# Side-chain requirements of a nanobody against an NAD(P)-dependent oxidoreductase

A site that mixes charged and hydrophobic groups poses two problems at once: a binder must cover nonpolar surface, and it must compensate polar groups for the water it displaces. The site studied here, on an NAD(P)-dependent oxidoreductase from Alphaproteobacteria, combined strands bearing arginine, glutamine and aspartate with loops rich in aromatic residues.

Target sequence, possibly one domain of the enzyme: MLNIDGGRINDPIAIDPGELAEACAKRGQLVVQFGRPDAYTPAKLSLLNEACRLAPDSLQVRFYGHYQGAFDATMLRHLPEVRDLGVDCLTKILQEEEVGKLPHLKRLIFGVFEFDQPDFLQTIELHKLGSGPIDVRGAI

Starting nanobody (VHH): QVQLQESGGGLVQAGGSLRLSCAASGNIDDAYIVGWYRQAPGKEREFVAGIAAGITKYADSVKGRFTISRDNAKNTVYLQMNSLKPEDTAVYYCAAYDQRYLETYWGQGTQVTVSS

This is the structural model for those sequences.
Amino acid sequence: MLNIDGGRINDPIAIDPGELAEACAKRGQLVVQFGRPDAYTPAKLSLLNEACRLAPDSLQVRFYGHYQGAFDATMLRHLPEVRDLGVDCLTKILQEEEVGKLPHLKRLIFGVFEFDQPDFLQTIELHKLGSGPIDVRGAI
Amino acid sequence: QVQLQESGGGLVQAGGSLRLSCAASGNIDDAYIVGWYRQAPGKEREFVAGIAAGITKYADSVKGRFTISRDNAKNTVYLQMNSLKPEDTAVYYCAAYDQRYLETYWGQGTQVTVSS
């Protein structure tokens, strides 16, 4: 059973790809989001990846927070089907070049949090960039 | 929806201290990023200090003089301002960013005036 709050699923304990994809179809879009590194495993991300394949236009995966740790972007290797990715409100990203290796990525919301720039989040439309590596250290 | 209310502003002589409070109407947990900003007459609003999940950051102009802190039981964020200078005169605003829903809430501001 999915706990949906404002179109968002926070730190789901378990993922059933078919159930998630069906929920995406009913709502038009959902976000599955993780705020801490202990909220996900490679196995959980592989199940989420299948949901991304089944719901290619209606599911965002988002990583945020990770304040006293770092987001290890090598975890994205378990999400090759992701098309809409948020990696935002983070204090530190490791191996951030992994974002640019995602073969199907269409939309990226990216931002490392900066207190003095409250509009630090950037939306990058990837349709013009093709499948090559992407510089994700800033849209500027 | 979160409403923020600043208090603790006022008139103080240079070298003095003030403590600002930002009280929230809704629960502000670790998913919120809370900051203090200030705006002097004729100037743009600028960052002063921020706190997120145990991480603090300060503008260079206030580092060593100001301290941001959070009391979760009181749902309140504080800005302790020591060694105040006339250049610190501004309206001080509290802002809370809800990173789960990507929404920012602003307080109405409190005036701080530092006289020579």
């Amino acid at each position: 059973m999915l706990n949906i709050d404002g179109g968002r699923i926070n730190d789901p304990i378990a993922i059933d790809p078919g159930e998630l994809a069906e929920a995406c179809a009913k709502r038009g879009q959902l976000v599955v989001q993780f705020g801490r590194p202990d909220a996900y495993t490679p196995a959980k991300l592989s199940l989420l990846n299948e949901a991304c394949r089944l719901a290619p236009d209606s599911l965002q995966v988002r990583f945020y927070g990770h304040y006293q740790g770092a987001f290890d972007a090598t975890m994205l290797r378990h999400l090759p089907e992701v098309r809409d990715l948020g990696v935002d409100c983070l204090t530190k990203i490791l191996q951030e070049e992994e974002v640019g290796k995602l073969p199907h990525l269409k939309r990226l919301i990216f931002g490392v949090f900066e207190f003095d720039q409250p509009d630090f989040l950037q939306t990058i439309e990837l349709h013009k960039l093709g499948s090559g590596p992407i510089d994700v250290r800033g849209a500027i | 929806q979160v409403q923020l209310q600043e208090s603790g502003g006022g008139l103080v002589q240079a070298g003095g201290s003030l403590r600002l409070s930002c009280a929230a109407s809704g629960n502000i947990d670790d998913a919120y990023i809370v900051g203090w900003y200030r705006q002097a007459p004729g100037k743009e609003r600028e960052f002063v200090a921020g706190i997120a999940a145990g991480i603090t950051k300060y503008a260079d102009s206030v580092k060593g003089r100001f301290t941001i802190s959070r009391d979760n039981a009181k749902n309140t964020v504080y800005l302790q301002m020591n060694s105040l200078k006339p250049e610190d005169t501004a309206v001080y605003y509290c802002a809370a960013y809800d990173q789960r829903y990507l929404e920012t809430y602003w307080g109405q501001g409190t005036q701080v005036t530092v006289s020579s």

All structures and binding outcomes described here were predicted computationally, not measured. Residues are numbered sequentially along each chain, without an antibody numbering scheme.

In the starting model, binder I33 in CDR1 lay against target Y67, F113 and F115, and CDR2 also met target Y67 and F115. In CDR3, binder Q99, R100 and Y101 spanned a patch including target D5, R8, R62 and Y64. Each candidate was made by substitution in the current lead, initially this nanobody.

## CDR1 and the CDR3 contact with the strands

The first candidate, D30→A, left the modelled interaction essentially unchanged. The CDR1 aspartate had only grazed target Y67, and alanine made no persistent contact. The carboxylate therefore seemed to contribute little, and the substitution was not retained.

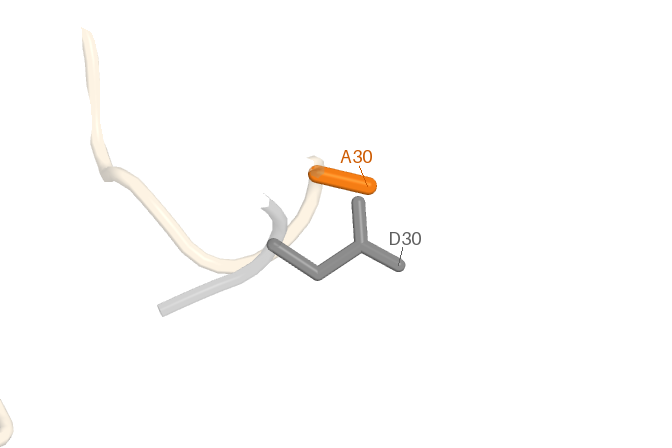
The D30→A site, with no target residue near enough to draw; close-ups show the old side chain in gray, the new one in orange and any target residues in blue. Here and below, any dashes link polar atoms that lie close in one sampled model; a bond that most other predictions lack is treated as absent in the text.

V34→F, also in CDR1, made no appreciable difference to the modelled interaction and was set aside. Like valine, phenylalanine merely brushed target F115. Binder Q99 gained a hydrogen bond to the backbone of target D88 and binder L102 settled against target R62, without evident benefit.

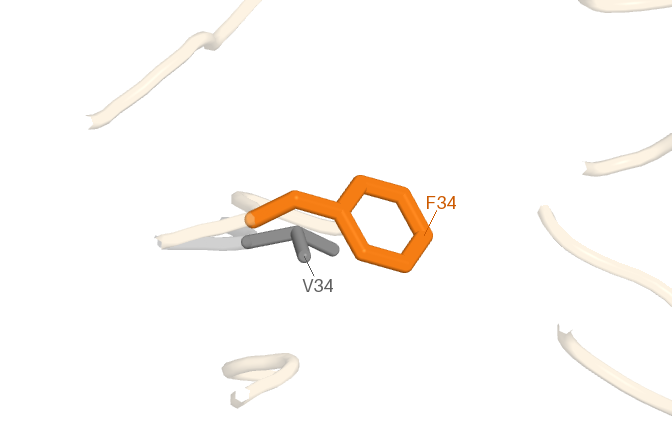
The V34→F site, with no target residue close enough to be shown.

With I33→M + I55→R + R100→N, which altered all three CDRs, the modelled interaction became much weaker. Binder I33 and I55 had both rested on target Y67, while binder R100 had lain along target Y64 and hydrogen-bonded through its backbone to target R8 and R62. The candidate could not be placed reliably on the target, and the loss could not be assigned to any one substitution.

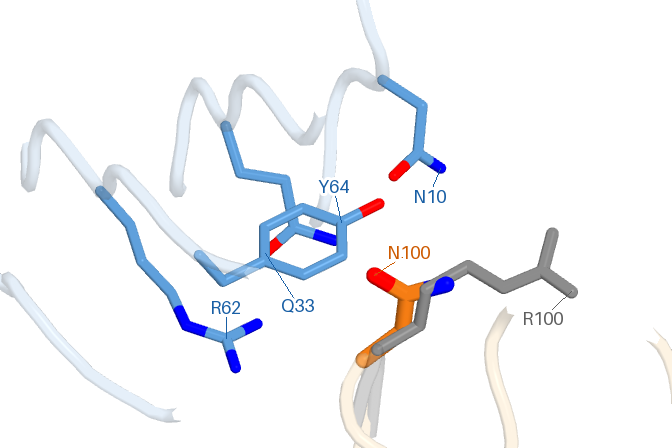
R100→N, overlaid on the earlier design's pose, with target N10, Q33, R62 and Y64.

L102→P in CDR3 weakened the modelled interaction. Leucine had been in marginal contact with target R8, R62 and D88, and proline was similarly peripheral to target R8, R62 and L121, while binder W106 gained contact with target P118. These contacts did not explain the result, although proline's ring may have constrained the loop unfavorably.

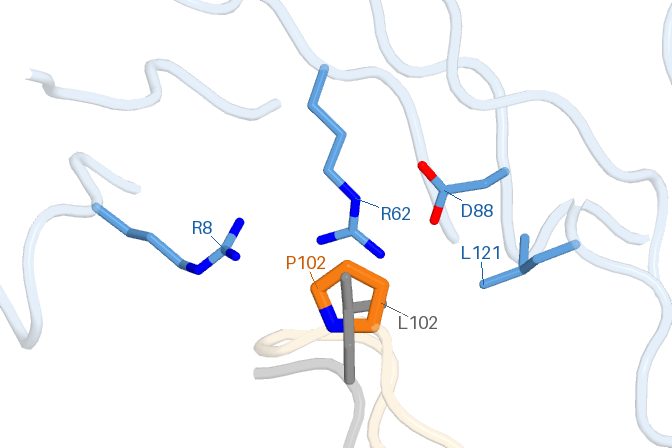
L102→P beside target R8, R62, D88 and L121.

The combination I33→L + I51→V + R100→I gave a weaker modelled interaction, with no dependable binding geometry. It reshaped the CDR1 side chain facing the target's aromatic loops, shortened a CDR2 residue at the fringe of target F115, and removed the positive charge beside target Y64. The last change was chemically the most drastic, but its effect was not isolated.

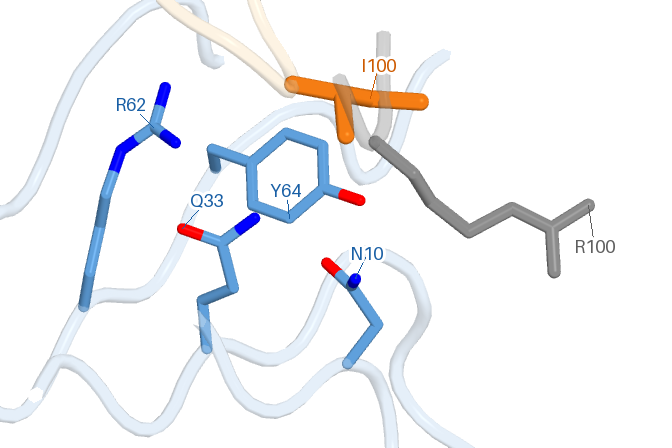
R100→I with target N10, Q33, R62 and Y64.

When R100→H was tested alone, the modelled interaction weakened sharply. No trustworthy pose remained, showing that a change at this position was enough to unsettle the predicted complex. Histidine is shorter, more rigid and mostly neutral, and it probably could not reproduce the way arginine extended along target Y64.

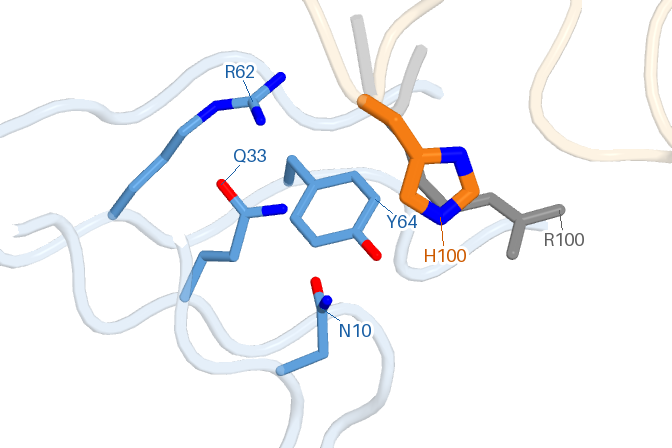
R100→H among target N10, Q33, R62 and Y64.

L102→D made the modelled interaction weaker and left the nanobody's placement uncertain. An aspartate might have been expected to pair with target R8 or R62, but leucine had also bordered target D88. Repulsion from that carboxylate, or the cost of desolvating a short charged side chain, offered a possible explanation. The starting nanobody remained the current lead.

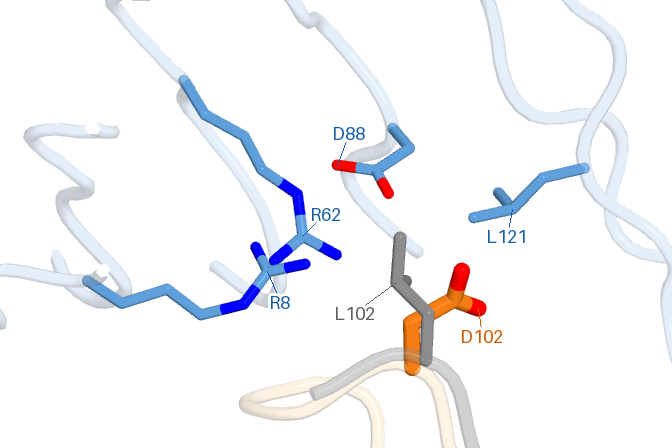
L102→D near target R8, R62, D88 and L121.

## The CDR2 turn and CDR3 positions 100 to 102

After G54→S in CDR2, the modelled interaction was about as strong as before. Glycine had skimmed target Q68, whereas serine found no lasting partner. Hydrogen bonds from the binder A53 backbone to target Q68 and from binder Q99 to target Y67 disappeared, suggesting that neither was essential. Glycine was kept.

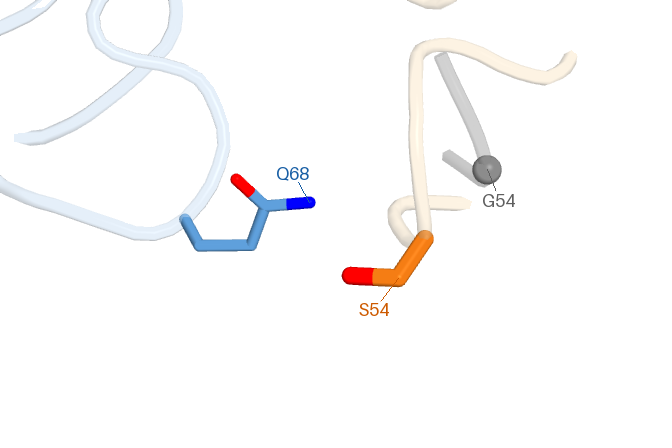
G54→S next to target Q68.

R100→L + Y101→A + L102→F greatly weakened the modelled interaction. This candidate lacked both the arginine that had lain on target Y64 and the tyrosine that had covered target D5 and R8 and hydrogen-bonded to D5. A wholly nonpolar segment presumably suited this charged surface poorly, but no credible pose emerged and the individual effects could not be separated.

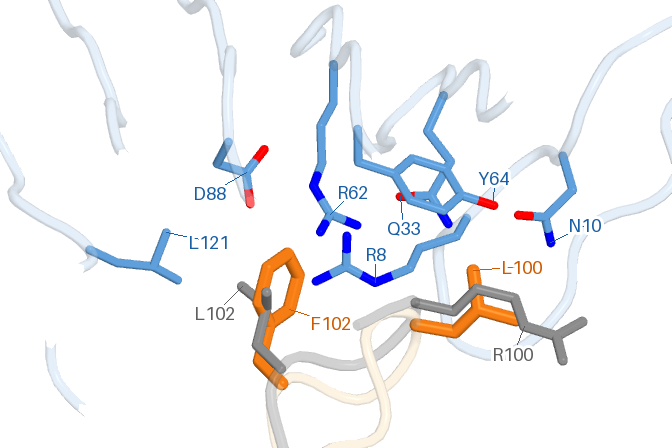
R100→L + L102→F, superposed on the earlier design's pose, with target residues including R8, R62, Y64 and D88.

The modelled interaction held steady with R100→K. Lysine preserved the packing against target Y64 and the backbone hydrogen bond to target R62, while target Q33 replaced R8 as a backbone partner. Set against histidine, this suggested that a long, flexible, cationic side chain mattered more than the guanidinium group itself. The current lead kept its arginine.

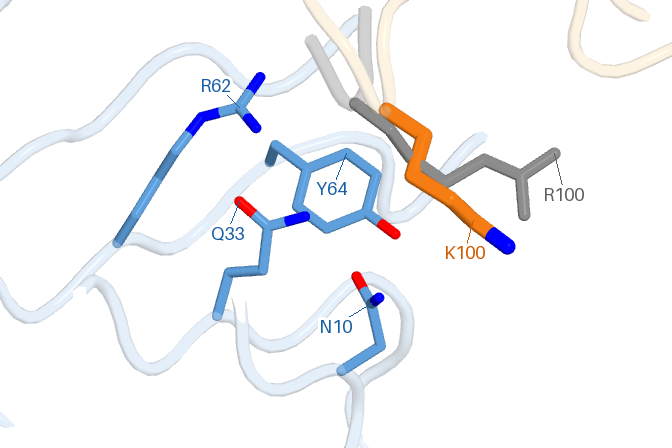
R100→K alongside target N10, Q33, R62 and Y64.

Y101→F neither strengthened nor weakened the modelled interaction appreciably, and it was not adopted. The ring still covered target D5 and R8, although the hydrogen bond to D5 was lost, as was that between binder Q99 and target Y67. Binder L102 gained packing against target R62. The tyrosine hydroxyl thus appeared dispensable.

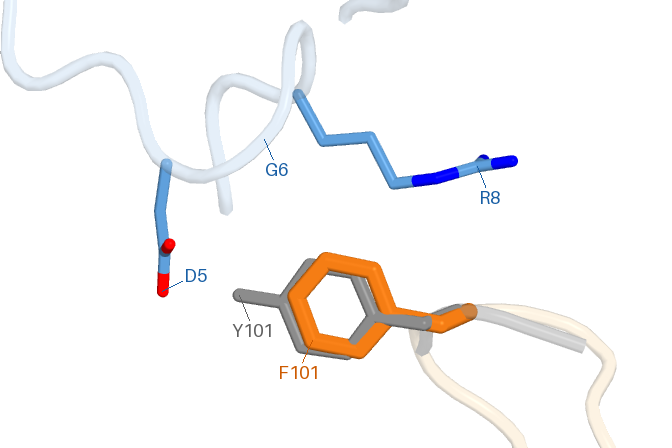
Y101→F with target D5, G6 and R8.

A weaker modelled interaction followed R100→T. The threonine backbone hydrogen-bonded to target R8, Q33 and R62, but the short, branched side chain no longer reached target Y64. Binder I33 also lost contact with target F113, and binder Q99 its hydrogen bond to target Y67. Backbone bonding apparently could not make up for the length or charge shared by arginine and lysine, and the current lead was unchanged.

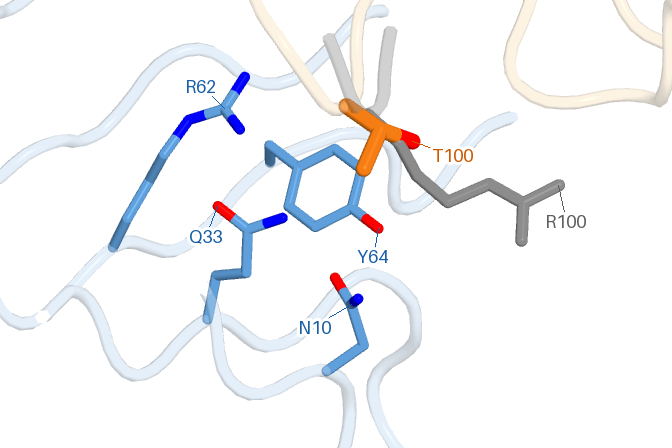
R100→T beside target N10, Q33, R62 and Y64.

D30→Q + I33→T + L102→R strengthened the modelled interaction, and this candidate became the current lead. The pose shifted: binder Q30 rested on target Y67, and binder T33 met target F120 and L121 in place of isoleucine's former aromatic partners. Binder K57 gained a hydrogen bond to the backbone of target F113, while binder A53 lost its bond to target Q68.

Where leucine had made only glancing contact, binder R102 formed a salt bridge with target D88, hydrogen-bonded to target Q60 and lay against target R62 and I109. Arginine's reach plausibly secured enough favorable contact to offset the nearby positive charges of target R8 and R62. No substitution was tested alone, however, so the credit belonged to the set.

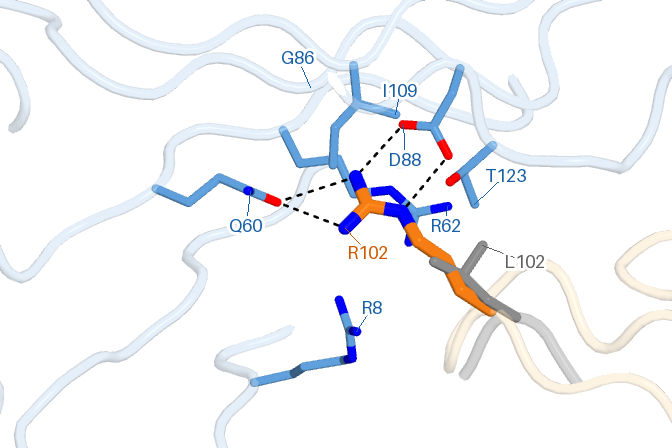
L102→R among target residues including R8, Q60, R62, D88 and I109.

## CDR2 and the target loop from F113 to L121

In this new background, K57→Y weakened the modelled interaction and was discarded. Lysine had hydrogen-bonded to the backbone of target F113 and F115 and lain against target F120. Tyrosine only packed against target F113, and the pose moved, bringing binder Y97 onto target F120. A flexible chain ending in an ammonium group can serve neighboring backbone carbonyls together, which a rigid phenol probably could not.

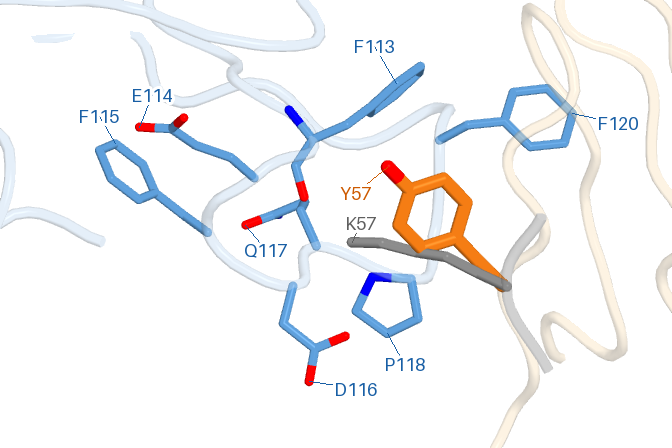
K57→Y with target loop residues including F113, F115, Q117 and F120.

The modelled interaction grew stronger with I51→F, which was carried forward. Isoleucine had made no sustained target contact, and phenylalanine only just reached target F120, while binder R102 lost its packing against target I109. The contacts did not account for the gain; an indirect effect on the conformation of CDR2 was one possibility.

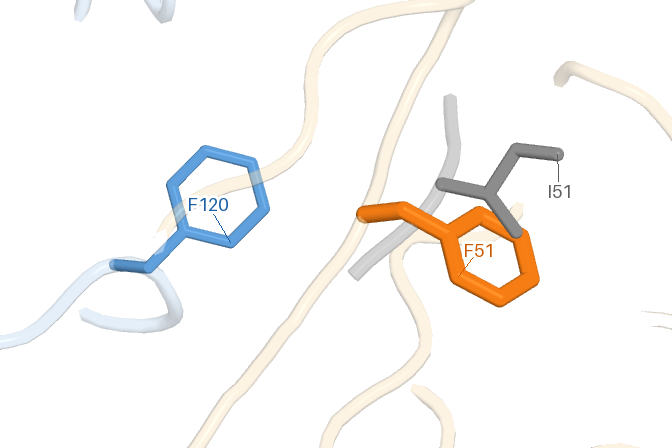
I51→F and target F120.

Adding a hydroxyl to that ring, F51→Y, produced a weaker modelled interaction. Tyrosine's contact with target F120 was equally slight, but binder A52 lost its packing there and binder K57 lost its hydrogen bond to the backbone of target F115. Position 51 may therefore have acted through its neighbors, with a nonpolar ring supporting them better than isoleucine or tyrosine. The current lead retained phenylalanine.

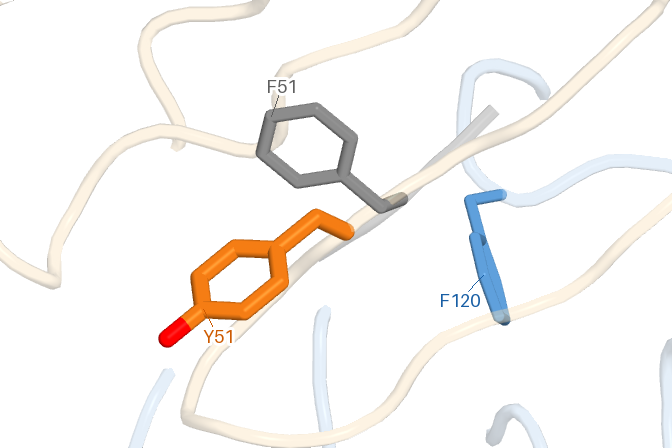
F51→Y shown with target F120.

G50→S, at the start of CDR2, yielded a stronger modelled interaction and was incorporated into the current lead. Serine fitted against target F120, which glycine had scarcely reached, and binder framework residue Y37 joined it as binder A52 and K57 withdrew from that ring. Binder A53 gained contact with target F113, and binder I55 moved from target T91 to E114. The small added side chain seemed to improve the seating of the target loop.

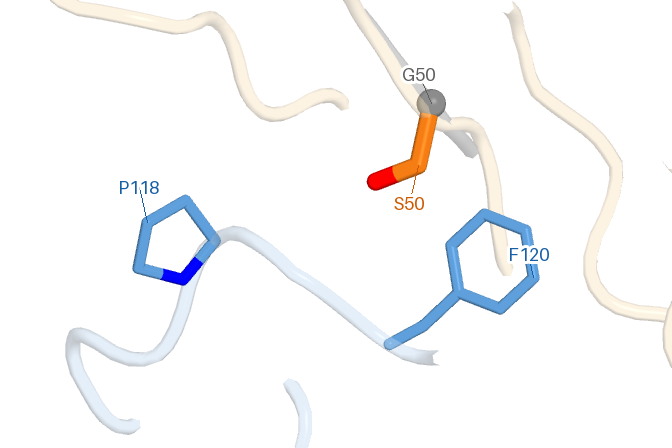
G50→S beside target P118 and F120.

## The assembled interface

The best design overall carried D30→Q + I33→T + G50→S + I51→F + L102→R. Its modelled interaction was much stronger than that of the starting nanobody, and its interface was predicted with confidence.

Final sequence: QVQLQESGGGLVQAGGSLRLSCAASGNIDQAYTVGWYRQAPGKEREFVASFAAGITKYADSVKGRFTISRDNAKNTVYLQMNSLKPEDTAVYYCAAYDQRYRETYWGQGTQVTVSS

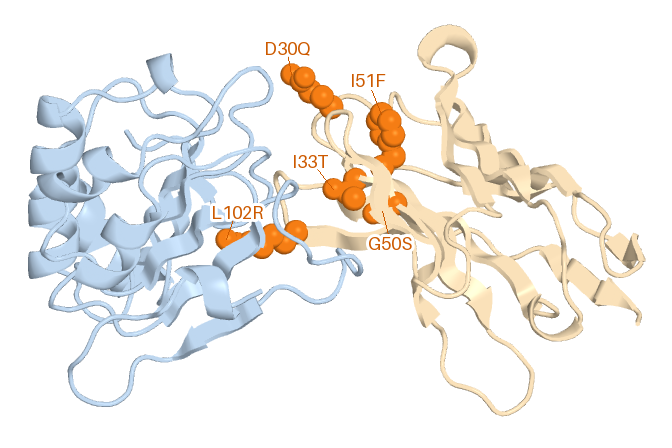
The whole final complex, with the target in pale blue, the binder in pale orange and side chains that differ from the start as orange spheres.

On the target's strands, the predictions favored a CDR3 held by backbone hydrogen bonds from binder Q99 and R100 to target R62. Binder position 100 called for a long, cationic side chain against target Y64, and position 101 accepted tyrosine or phenylalanine beside target D5. Arginine at binder position 102, reaching target D88 and Q60, was favored in company with binder Q30 and T33.

Along the target's loop, they favored lysine at binder position 57 to bond with the backbone, serine at 50 against target F120, and phenylalanine at 51, probably as indirect support. Binder T33, Y37, F47 and Y97 also surrounded target F120, and binder T104 and W106 covered target L121, although of these only position 33 was varied. The binder substitutions to avoid, according to the predictions, were shorter or uncharged residues at 100, proline or aspartate at 102, a wholly nonpolar stretch from 100 to 102, and tyrosine at 51 or 57.